# Antibody substitutions against a Halolamina pyrophosphohydrolase

The target is the pyrimidine (deoxy)nucleoside triphosphate pyrophosphohydrolase of Halolamina: MSRQFAVTQKAVLFGPERRLLLLENEAGVWELPGGQLHTGEQPVPGLQRAIRETTGLDASVDGPILNSAWEIDEGGAFAAVYRARSPTEQATLAGDHVRAVWLAPDEALERDLNSTQKRAIELAGDS

The starting binder is an antibody Fv: VH: EVQLVQSGAEVKKPGASVKVSCKASGYGFNLRPIHWVRQAPGQGLEWIGGISPIEGRIKYRRKFQGRVTMTADTSTSTVYMELSSLRSEDTAVYYCTRPFVGTDFDNNDYWGQGTLVTVSS VL: DVQVTQSPSSLSASVGDRVTITCRSSQSLGSSSSSGLFSWYLHKPGKAPQLLIYGASNRASGVPDRFSGSGSGTDFTLTISSLQPEDFATYYCLQLRRRTLTFGQGTKVEIK

In silico complex, binder last:
């Protein structure tokens, strides 16, 4: 029996003021914008779709900055995090997200994010 | 393996306070929002409140506002729930939990073993 | 405040029966297609609640495939396709919204 990975894609998404976007969900947990890759999608179009669906923003994706994988109960999880840019900070939230904030990278690192997302913000902020 | 380990059972008189601890342990655990839930005898599960230890944000169920205090010690990965002005109706098993929180990076659910608090004259 | 109404409050069933439990929330989780923070739990006396279903329809690790969840928006269903002796317990739905946990009232499943 082959085990499969759920594939999620996230963006360190910078606006025009060199701030990045974080989203708060209904649980009060912060996360980078993005979502799961659908069967039949290519990675960049899939990430752009997920960002548009959750925030209304049209992102330009600059490329991957890290990926990570680990086991979960019924298979694996794979995450790819990209650096991306939005021409505006005017987000319109949809789905499970209740708040959007644009933060300097050092401010974003003070939020309750998992280690993979924090590492991605650090890497994206060093450029 | 991640675990939430709670302090032991307590017997209290009406009007007293109780403070229950919940220590998170295990490799890879994030100290994310922790919630407190109780079950009184013959009753369902009832949410008391939650705390986000890193950000310091706290939310209580309105019913408990004014009688409950939640605190956290991030250096020991421990959260506390103190319930004051105890009544016999506060007799219950109290659980701490880190429920599923909807992120793609962490789909696990954790519960403490429960702490029986008995309030009797 | 969110209200989550669970039904039935109790039921009697035999081993092998199909069991269906429903929950209705007074408020949706975000968009009508959102089901991400709705869960089902099994609870037996003396034990912590055990997660059965997360995200409305995903089985938690180790949960048998006879358990299934469905629903979105405000209406959610837990189905046990063929009840087993270990399934006699109390079941709860849970909605997590605005950092608040709201449980259904519970459904006690008893042996007939």
């Amino acid at each position: 029996m082959s085990r499969q990975f759920a594939v999620t894609q996230k963006a360190v998404l910078f606006g025009p003021e060199r701030r990045l976007l974080l989203l708060e969900n209904e649980a009060g947990v912060w996360e980078l914008p993005g979502g799961q890759l659908h069967t039949g999608e290519q990675p960049v179009p899939g990430l752009q779709r997920a960002i548009r669906e959750t925030t209304g923003l049209d992102a330009s994706v600059d490329g991957p900055i890290l990926n990570s994988a680990w086991e979960i109960d019924e298979g694996g999880a794979f995450a790819a995090v990209y650096r991306a840019r939005s021409p505006t900070e005017q987000a319109t939230l949809a789905g499970d997200h209740v708040r959007a904030v644009w933060l300097a990278p050092d401010e974003a690192l003070e939020r309750d994010l998992n280690s993979t997302q924090k590492r991605a913000i650090e890497l994206a902020g060093d450029s | 393996e991640v675990q939430l380990v709670q302090s032991g059972a307590e017997v209290k008189k009406p009007g007293a306070s109780v403070k229950v601890s919940c220590k998170a342990s295990g490799y890879g655990f994030n100290l994310r929002p922790i919630h407190w839930v109780r079950q009184a005898p013959g009753q369902g599960l009832e949410w008391i409140g939650g705390i986000s230890p890193i950000e310091g944000r706290i939310k209580y169920r309105r019913k408990f506002q004014g009688r409950v205090t939640m605190t956290a010690d991030t250096s020991t990965s421990t959260v506390y729930m103190e319930l004051s002005s105890l009544r016999s109706e506060d007799t219950a098993v109290y659980y701490c939990t880190r429920p599923f929180v909807g992120t793609d990076f962490d789909n696990n659910d954790y519960w403490g073993q429960g702490t029986l608090v008995t309030v009797s004259s | 405040d969110v209200q989550v109404t669970q039904s039935p409050s109790s039921l009697s069933a035999s081993v092998g029966d199909r069991v269906t439990i429903t929950c209705r929330s007074s408020q949706s989780l975000g968009s009508s297609s959102s089901s991400g923070l709705f869960s089902w739990y099994l609870h037996k006396p003396g034990k912590a609640p055990q997660l059965l279903i997360y995200g409305a329809s995903n089985r938690a690790s180790g949960v048998p495939d006879r358990f299934s969840g469905s629903g979105s928006g405000t209406d959610f269903t837990l189905t046990i396709s063929s009840l087993q002796p270990e399934d006699f317990a109390t079941y709860y739905c849970l909605q997590l919204r605005r950092r608040t946990l709201t449980f259904g009232q519970g459904t006690k499943v008893e042996i007939k």

Numbering is sequential along each chain. The site is largely acidic: the light chain meets the target's loop residues Glu26 to Gly28 and Asp73, while CDR-H2 reaches Glu24, Trp30 and Asp112. CDR-H3 rests on target strands around Thr8, Val29 and Trp70.

All structures and binding effects here are computed, not measured. Each mutant is built from and compared with the reference, the best design so far.

## Tyrosine in place of heavy-chain Glu55, phenylalanine in place of heavy-chain Arg57, valine in place of light-chain Leu37

Does this mutant show enhanced affinity over the reference?

Prediction: No, greatly diminished. In the reference, Glu55 hydrogen-bonds to target Trp30 and Asp112, Arg57 forms a salt bridge with target Glu24, and Leu37 rests against target Glu26 and Ala27. The mutant cannot be placed reliably, but aromatic rings probably substitute poorly for those polar links.

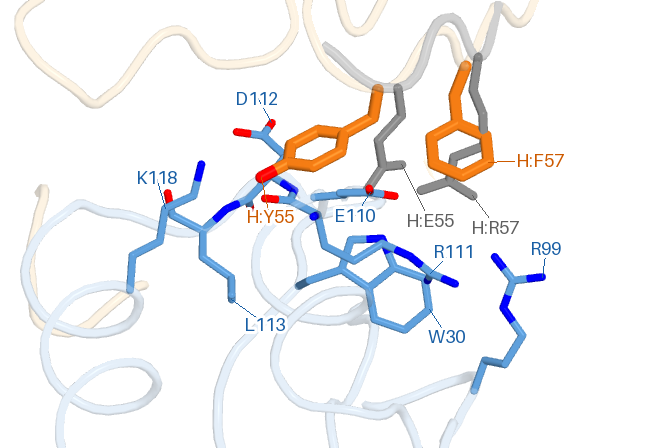
Heavy-chain Tyr55 and Phe57 overlaid on the reference pose near target Trp30 and Asp112, with old side chains gray, new ones orange and target residues blue. Here and below, any dashes link polar atoms that lie close in one sampled model; the text goes by what most predictions agree on, which may be fewer bonds.

## Phenylalanine in place of light-chain Ser61, threonine in place of light-chain Arg97

Should we worry that these substitutions wreck binding?

Prediction: No, they seem to leave it alone. Phe61 still lies against target Asp73 and adds a backbone hydrogen bond to it. Thr97 hydrogen-bonds to target Glu26, which arginine only grazes. The extra bonds bring no evident advantage, and the reference stays.

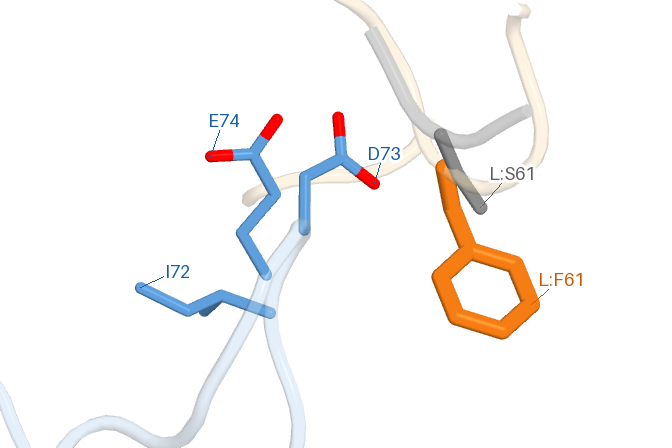
Phenylalanine in place of light-chain Ser61, near target Asp73.

## Glycine in place of light-chain Leu29, lysine in place of light-chain Gly36

Briefly, what happens to binding?

Prediction: Essentially nothing. Position 29 has no stable target contact either way, and Lys36 forms none where glycine brushes target Asp96. A positive charge apparently adds little without a partner. Neither substitution is kept.

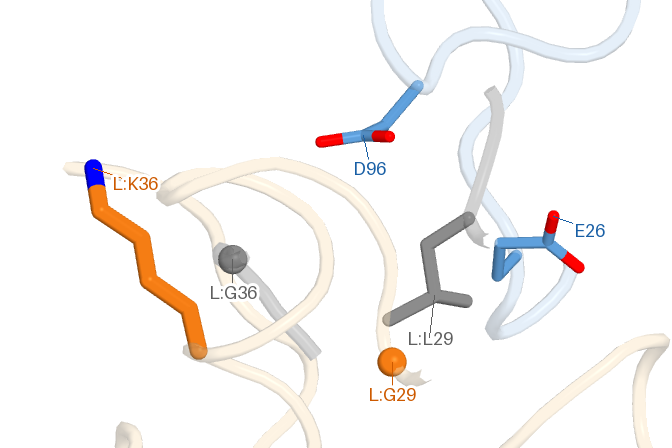
New light-chain Gly29 and Lys36, with target Glu26 and Asp96.

## Asparagine in place of light-chain Ser31, threonine in place of light-chain Arg99

Is this mutant a gain, a loss or neutral for binding?

Prediction: A large loss, with no dependable bound structure. Ser31 scarcely reaches target Gly95, whereas Arg99 pairs backbones with target Glu26 and covers Gly28. Arg99 is thus the likelier cause; branched threonine may distort its loop.

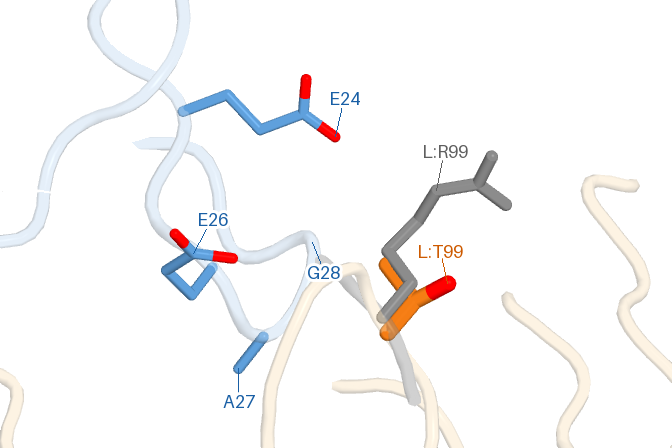
Threonine in place of light-chain Arg99, near target Glu26 and Gly28.

## Tyrosine in place of light-chain Leu37, serine in place of light-chain Arg99

Is binding diminished in this mutant?

Prediction: Yes, severely. Both original residues hold the target's Glu26 to Gly28 stretch, so this grip is altered in two places at once. The mutant's position is uncertain, and the pair alone cannot separate the larger ring's effect from the lost arginine's.

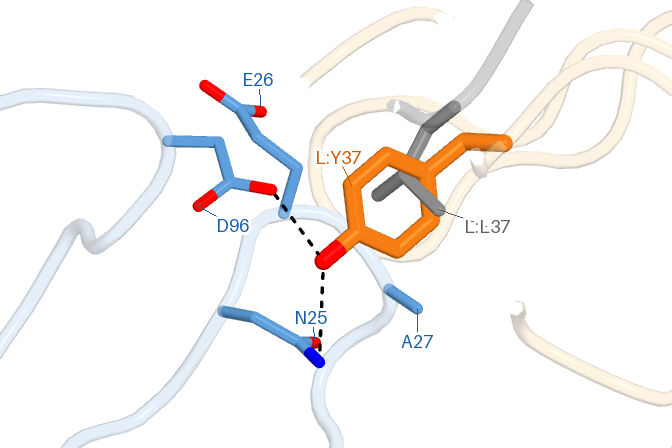
Tyrosine in place of light-chain Leu37, near target Glu26 and Ala27.

## Threonine in place of heavy-chain Val101, lysine in place of light-chain Ser61

We need a binder at least as good as the reference. Does this mutant clear that bar?

Prediction: Yes, and surpasses it, becoming the reference. Threonine, shaped like valine, preserves the backbone hydrogen bond to target Asn25 and the packing against Ala27 and Val29. Lys61 adds a backbone bond to target Asp73, while heavy-chain Phe105 loses some packing. Neither substitution can be credited alone.

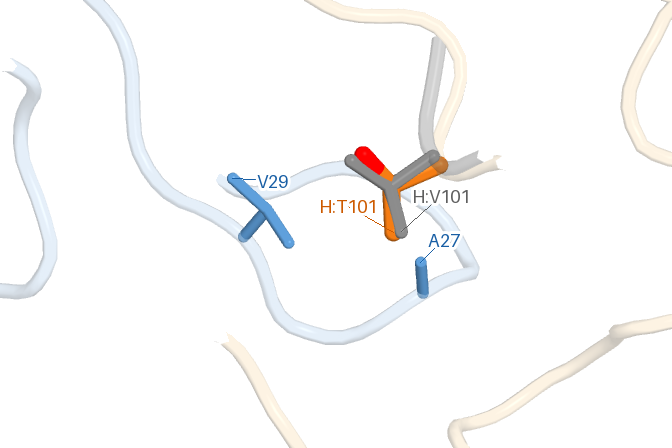
Threonine in place of heavy-chain Val101, near target Ala27 and Val29.

## Histidine in place of heavy-chain Arg32, alanine in place of heavy-chain Asn107, tyrosine in place of light-chain Arg98

Is affinity enhanced over the reference?

Prediction: No, sharply diminished, and no reliable pose emerges. Arg32 and Asn107 only skim target Asp112 and Ile72 respectively, while Arg98 bonds to target Glu26 through its backbone. Removing two positive charges near an acidic surface may be the cost.

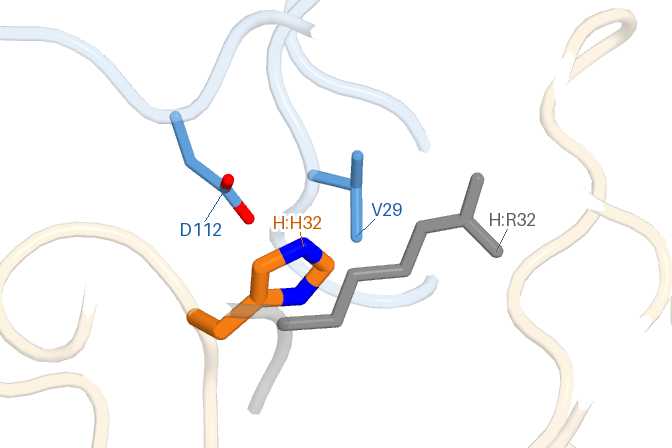
Histidine in place of heavy-chain Arg32, near target Val29 and Asp112.

## Arginine in place of heavy-chain Asn108, glycine in place of light-chain Ser34, serine in place of light-chain Lys61

Is there reason to fear for binding here?

Prediction: No, it should improve, and all three substitutions carry forward. The contacts do not explain why. Position 108 loses a faint touch on target Asp73, position 34 loses its own on target Gly95 and Asp96, and restoring Ser61 gives up the backbone bond to Asp73.

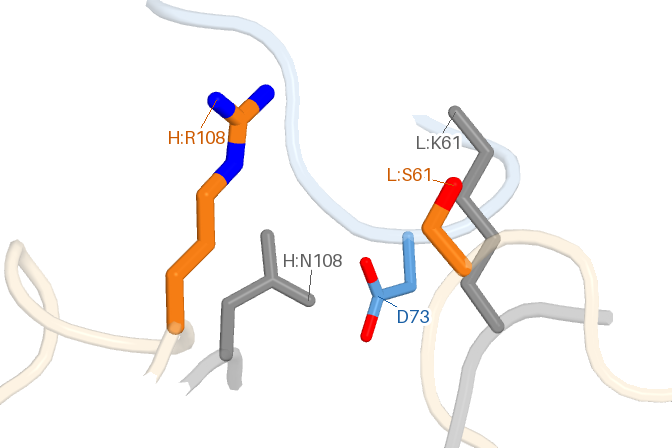
New light-chain Ser61 and heavy-chain Arg108, with target Asp73.

## Serine in place of heavy-chain Arg57, leucine in place of heavy-chain Asn107

In short, what does this pair do to binding?

Prediction: Impairs it. Ser57 loses the salt bridge to target Glu24, presumably the main cost. Leu107 settles against target Ile72 and light-chain Arg99 takes up Glu24, but these apparently do not compensate.

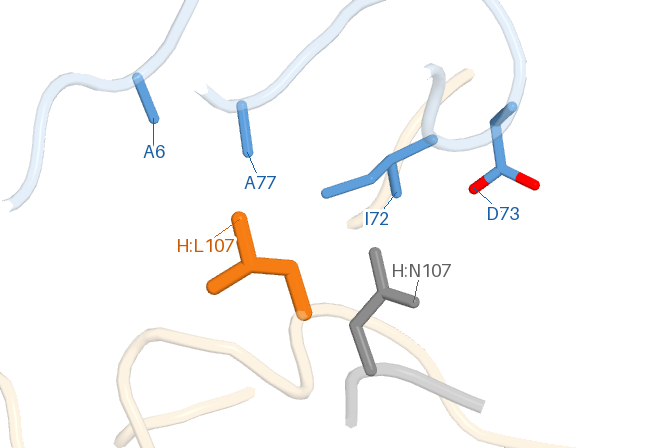
Leucine in place of heavy-chain Asn107, near target Ile72.

## Asparagine in place of heavy-chain Arg108, tyrosine in place of light-chain Leu37

Which label fits this mutant's binding: gain, loss or neutral?

Prediction: Gain, making it the reference. Restored Asn108 hydrogen-bonds to target Asp73, where arginine has no lasting contact. Tyr37 leaves target Ala27 but spans Asn25, Glu26 and Asp96 and hydrogen-bonds to Asn25, as suits a ring with a polar tip. Either substitution may help. Tyrosine's earlier poor showing now seems more likely due to the accompanying loss of light-chain Arg99.

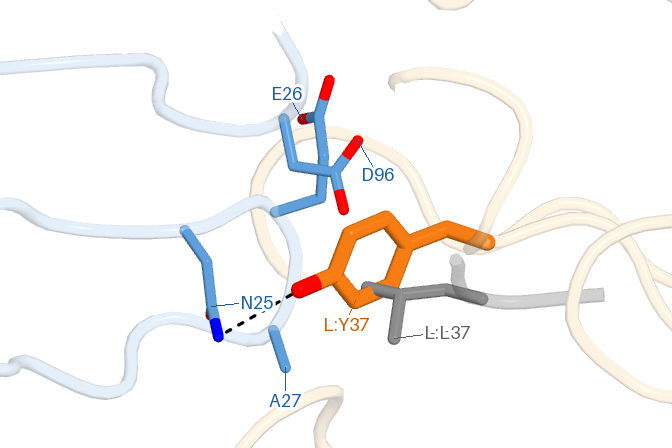
Tyrosine in place of light-chain Leu37, near target Asn25, Glu26 and Asp96.

## Aspartate in place of heavy-chain Glu55, leucine in place of light-chain Gly34, glycine in place of light-chain Arg99

Does this mutant bind less well?

Prediction: Yes, far less. Asp55 keeps the charge but loses the hydrogen bonds to target Trp30 and Asp112, suggesting that reach matters. Gly99 retains the backbone pairing with target Glu26 but no longer covers Gly28. Leu34 gains packing against target Glu26 and Asp96 without rescuing the mutant.

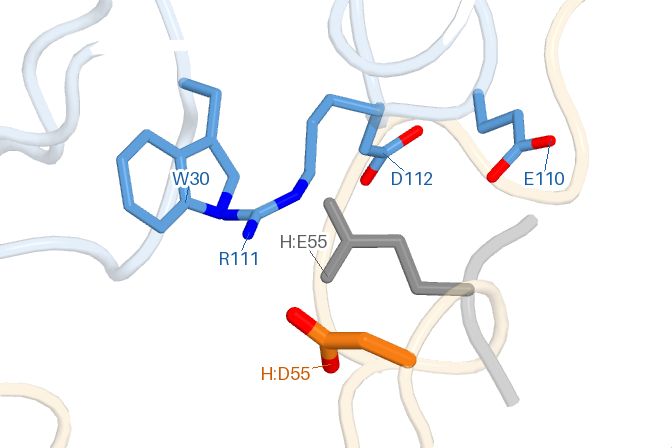
Aspartate in place of heavy-chain Glu55, near target Trp30 and Asp112.

## Asparagine in place of light-chain Ser33, lysine in place of light-chain Tyr37

Does this mutant at least match the reference?

Prediction: No, it falls far short. Lys37 gains a salt bridge to target Asp96 but loses tyrosine's hold on Asn25, while Asn33 merely brushes Asp96. Charge pairing seems a poor exchange for the ring and its hydrogen bond.

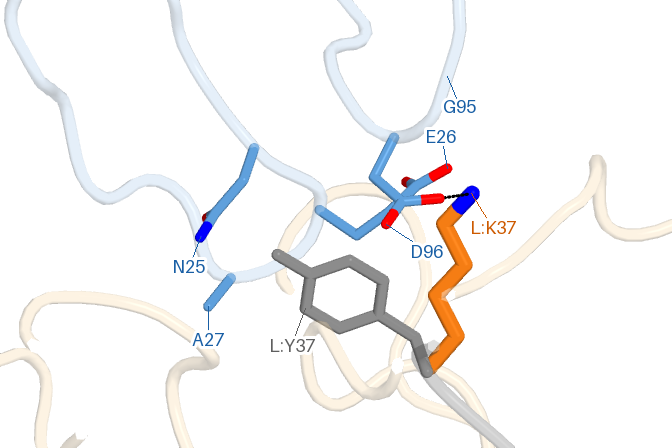
Lysine in place of light-chain Tyr37, near target Asn25 and Asp96.

## Aspartate in place of heavy-chain Thr103, lysine in place of heavy-chain Asn108

Do these substitutions enhance affinity?

Prediction: No, they greatly diminish it. Thr103 lightly touches target Glu31, so aspartate brings like charges together, and heavy-chain Asp104 now also sits near Glu31. Repulsion is a plausible cause, although Lys108 also loses the hydrogen bond to target Asp73.

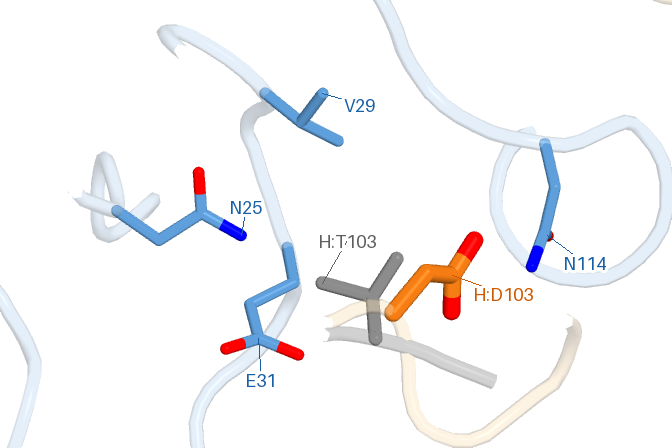
Aspartate in place of heavy-chain Thr103, near target Glu31.

## Aspartate in place of heavy-chain Arg32, lysine in place of light-chain Arg97

Should we be concerned about binding?

Prediction: Yes, it worsens markedly. In this reference, Arg32 lies against target Val29 and holds Asp112 by a salt bridge and a hydrogen bond. Aspartate loses both links and probably repels Asp112. Lys97 loosens the contact with target Glu26, and the binder shifts position.

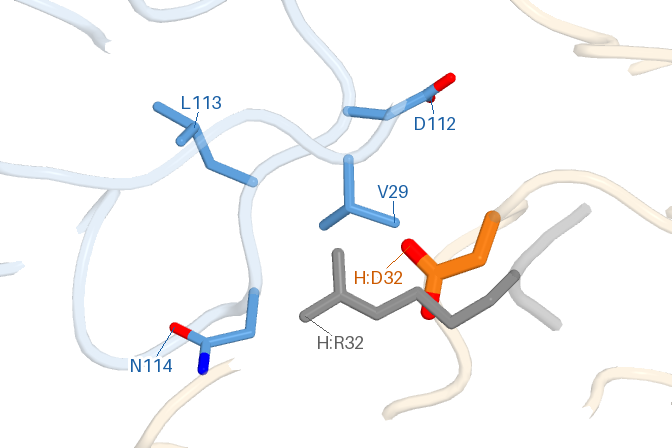
Aspartate in place of heavy-chain Arg32, near target Val29 and Asp112.

## Glycine in place of heavy-chain Ser52, arginine in place of heavy-chain Glu55, glutamate in place of light-chain Tyr37

Briefly, how does binding respond?

Prediction: It is badly impaired, leaving no trustworthy pose. Ser52 hardly meets the target, but Glu55 adjoins target Arg111, and Tyr37 adjoins target Glu26 and Asp96. Both new charges could therefore face repulsion while displacing hydrogen bonds.

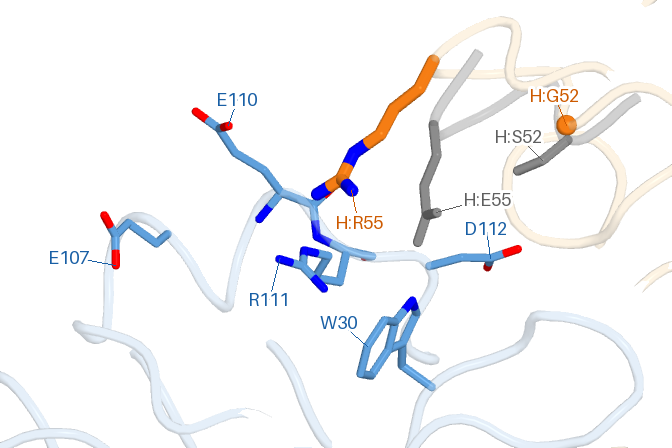
New heavy-chain Arg55 and Gly52 overlaid on the reference pose, near target Trp30, Arg111 and Asp112.

## Lysine in place of heavy-chain Arg57, serine in place of heavy-chain Asp104

Is the effect on binding a gain, a loss or neutral?

Prediction: A large loss. Lys57 stays near the like-charged target Arg99 but loses the links to Glu24 and Gly28, which may need arginine's broad tip. Ser104 gives up hydrogen bonds to target Trp70 and Asn114, and neighboring heavy-chain Phe105 repacks. Either substitution could be responsible.

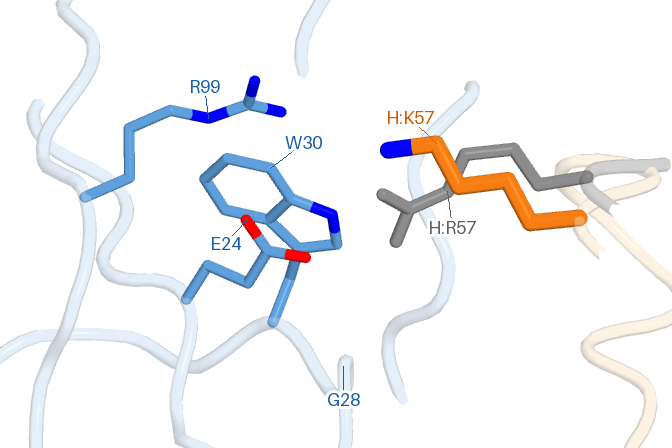
Lysine in place of heavy-chain Arg57, near target Glu24, Gly28 and Arg99.

## The final design and what the target favors

The best design overall is: VH: EVQLVQSGAEVKKPGASVKVSCKASGYGFNLRPIHWVRQAPGQGLEWIGGISPIEGRIKYRRKFQGRVTMTADTSTSTVYMELSSLRSEDTAVYYCTRPFTGTDFDNNDYWGQGTLVTVSS VL: DVQVTQSPSSLSASVGDRVTITCRSSQSLGSSSGSGYFSWYLHKPGKAPQLLIYGASNRASGVPDRFSGSGSGTDFTLTISSLQPEDFATYYCLQLRRRTLTFGQGTKVEIK

It carries threonine in place of heavy-chain Val101, glycine in place of light-chain Ser34 and tyrosine in place of light-chain Leu37. Its predicted binding is far better than the start's, and its interface is modelled with confidence.

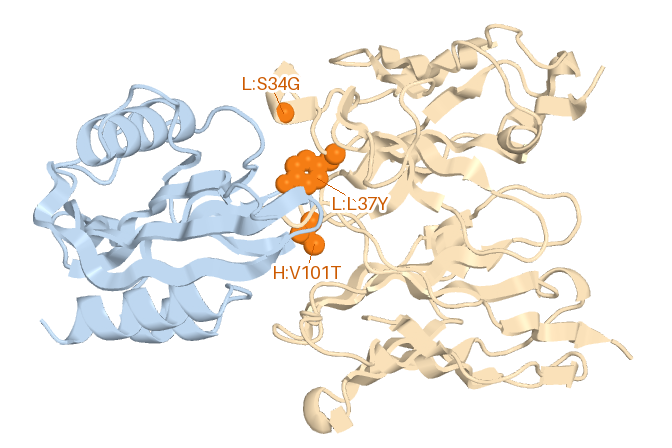
The final complex, target pale blue and binder pale orange, with side chains that differ from the start as orange spheres.

Because substitutions come in groups, single-position preferences are inferences. On the heavy chain, the predictions favor Arg32 facing target Asp112, Arg57 facing target Glu24, and Glu55 reaching target Trp30. In CDR-H3 they favor polar Thr101, Asp104 and Asn108 around the aromatic packing of Phe105, which is itself never varied.

On the light chain, they favor Tyr37 across target Asn25, Glu26 and Asp96, with the binder's Arg98 and Arg99 holding Glu26 through their backbones. They disfavor shortening heavy-chain Glu55 or light-chain Arg99, replacing heavy-chain Arg57 even with lysine, and adding acidic side chains beside the target's own acids.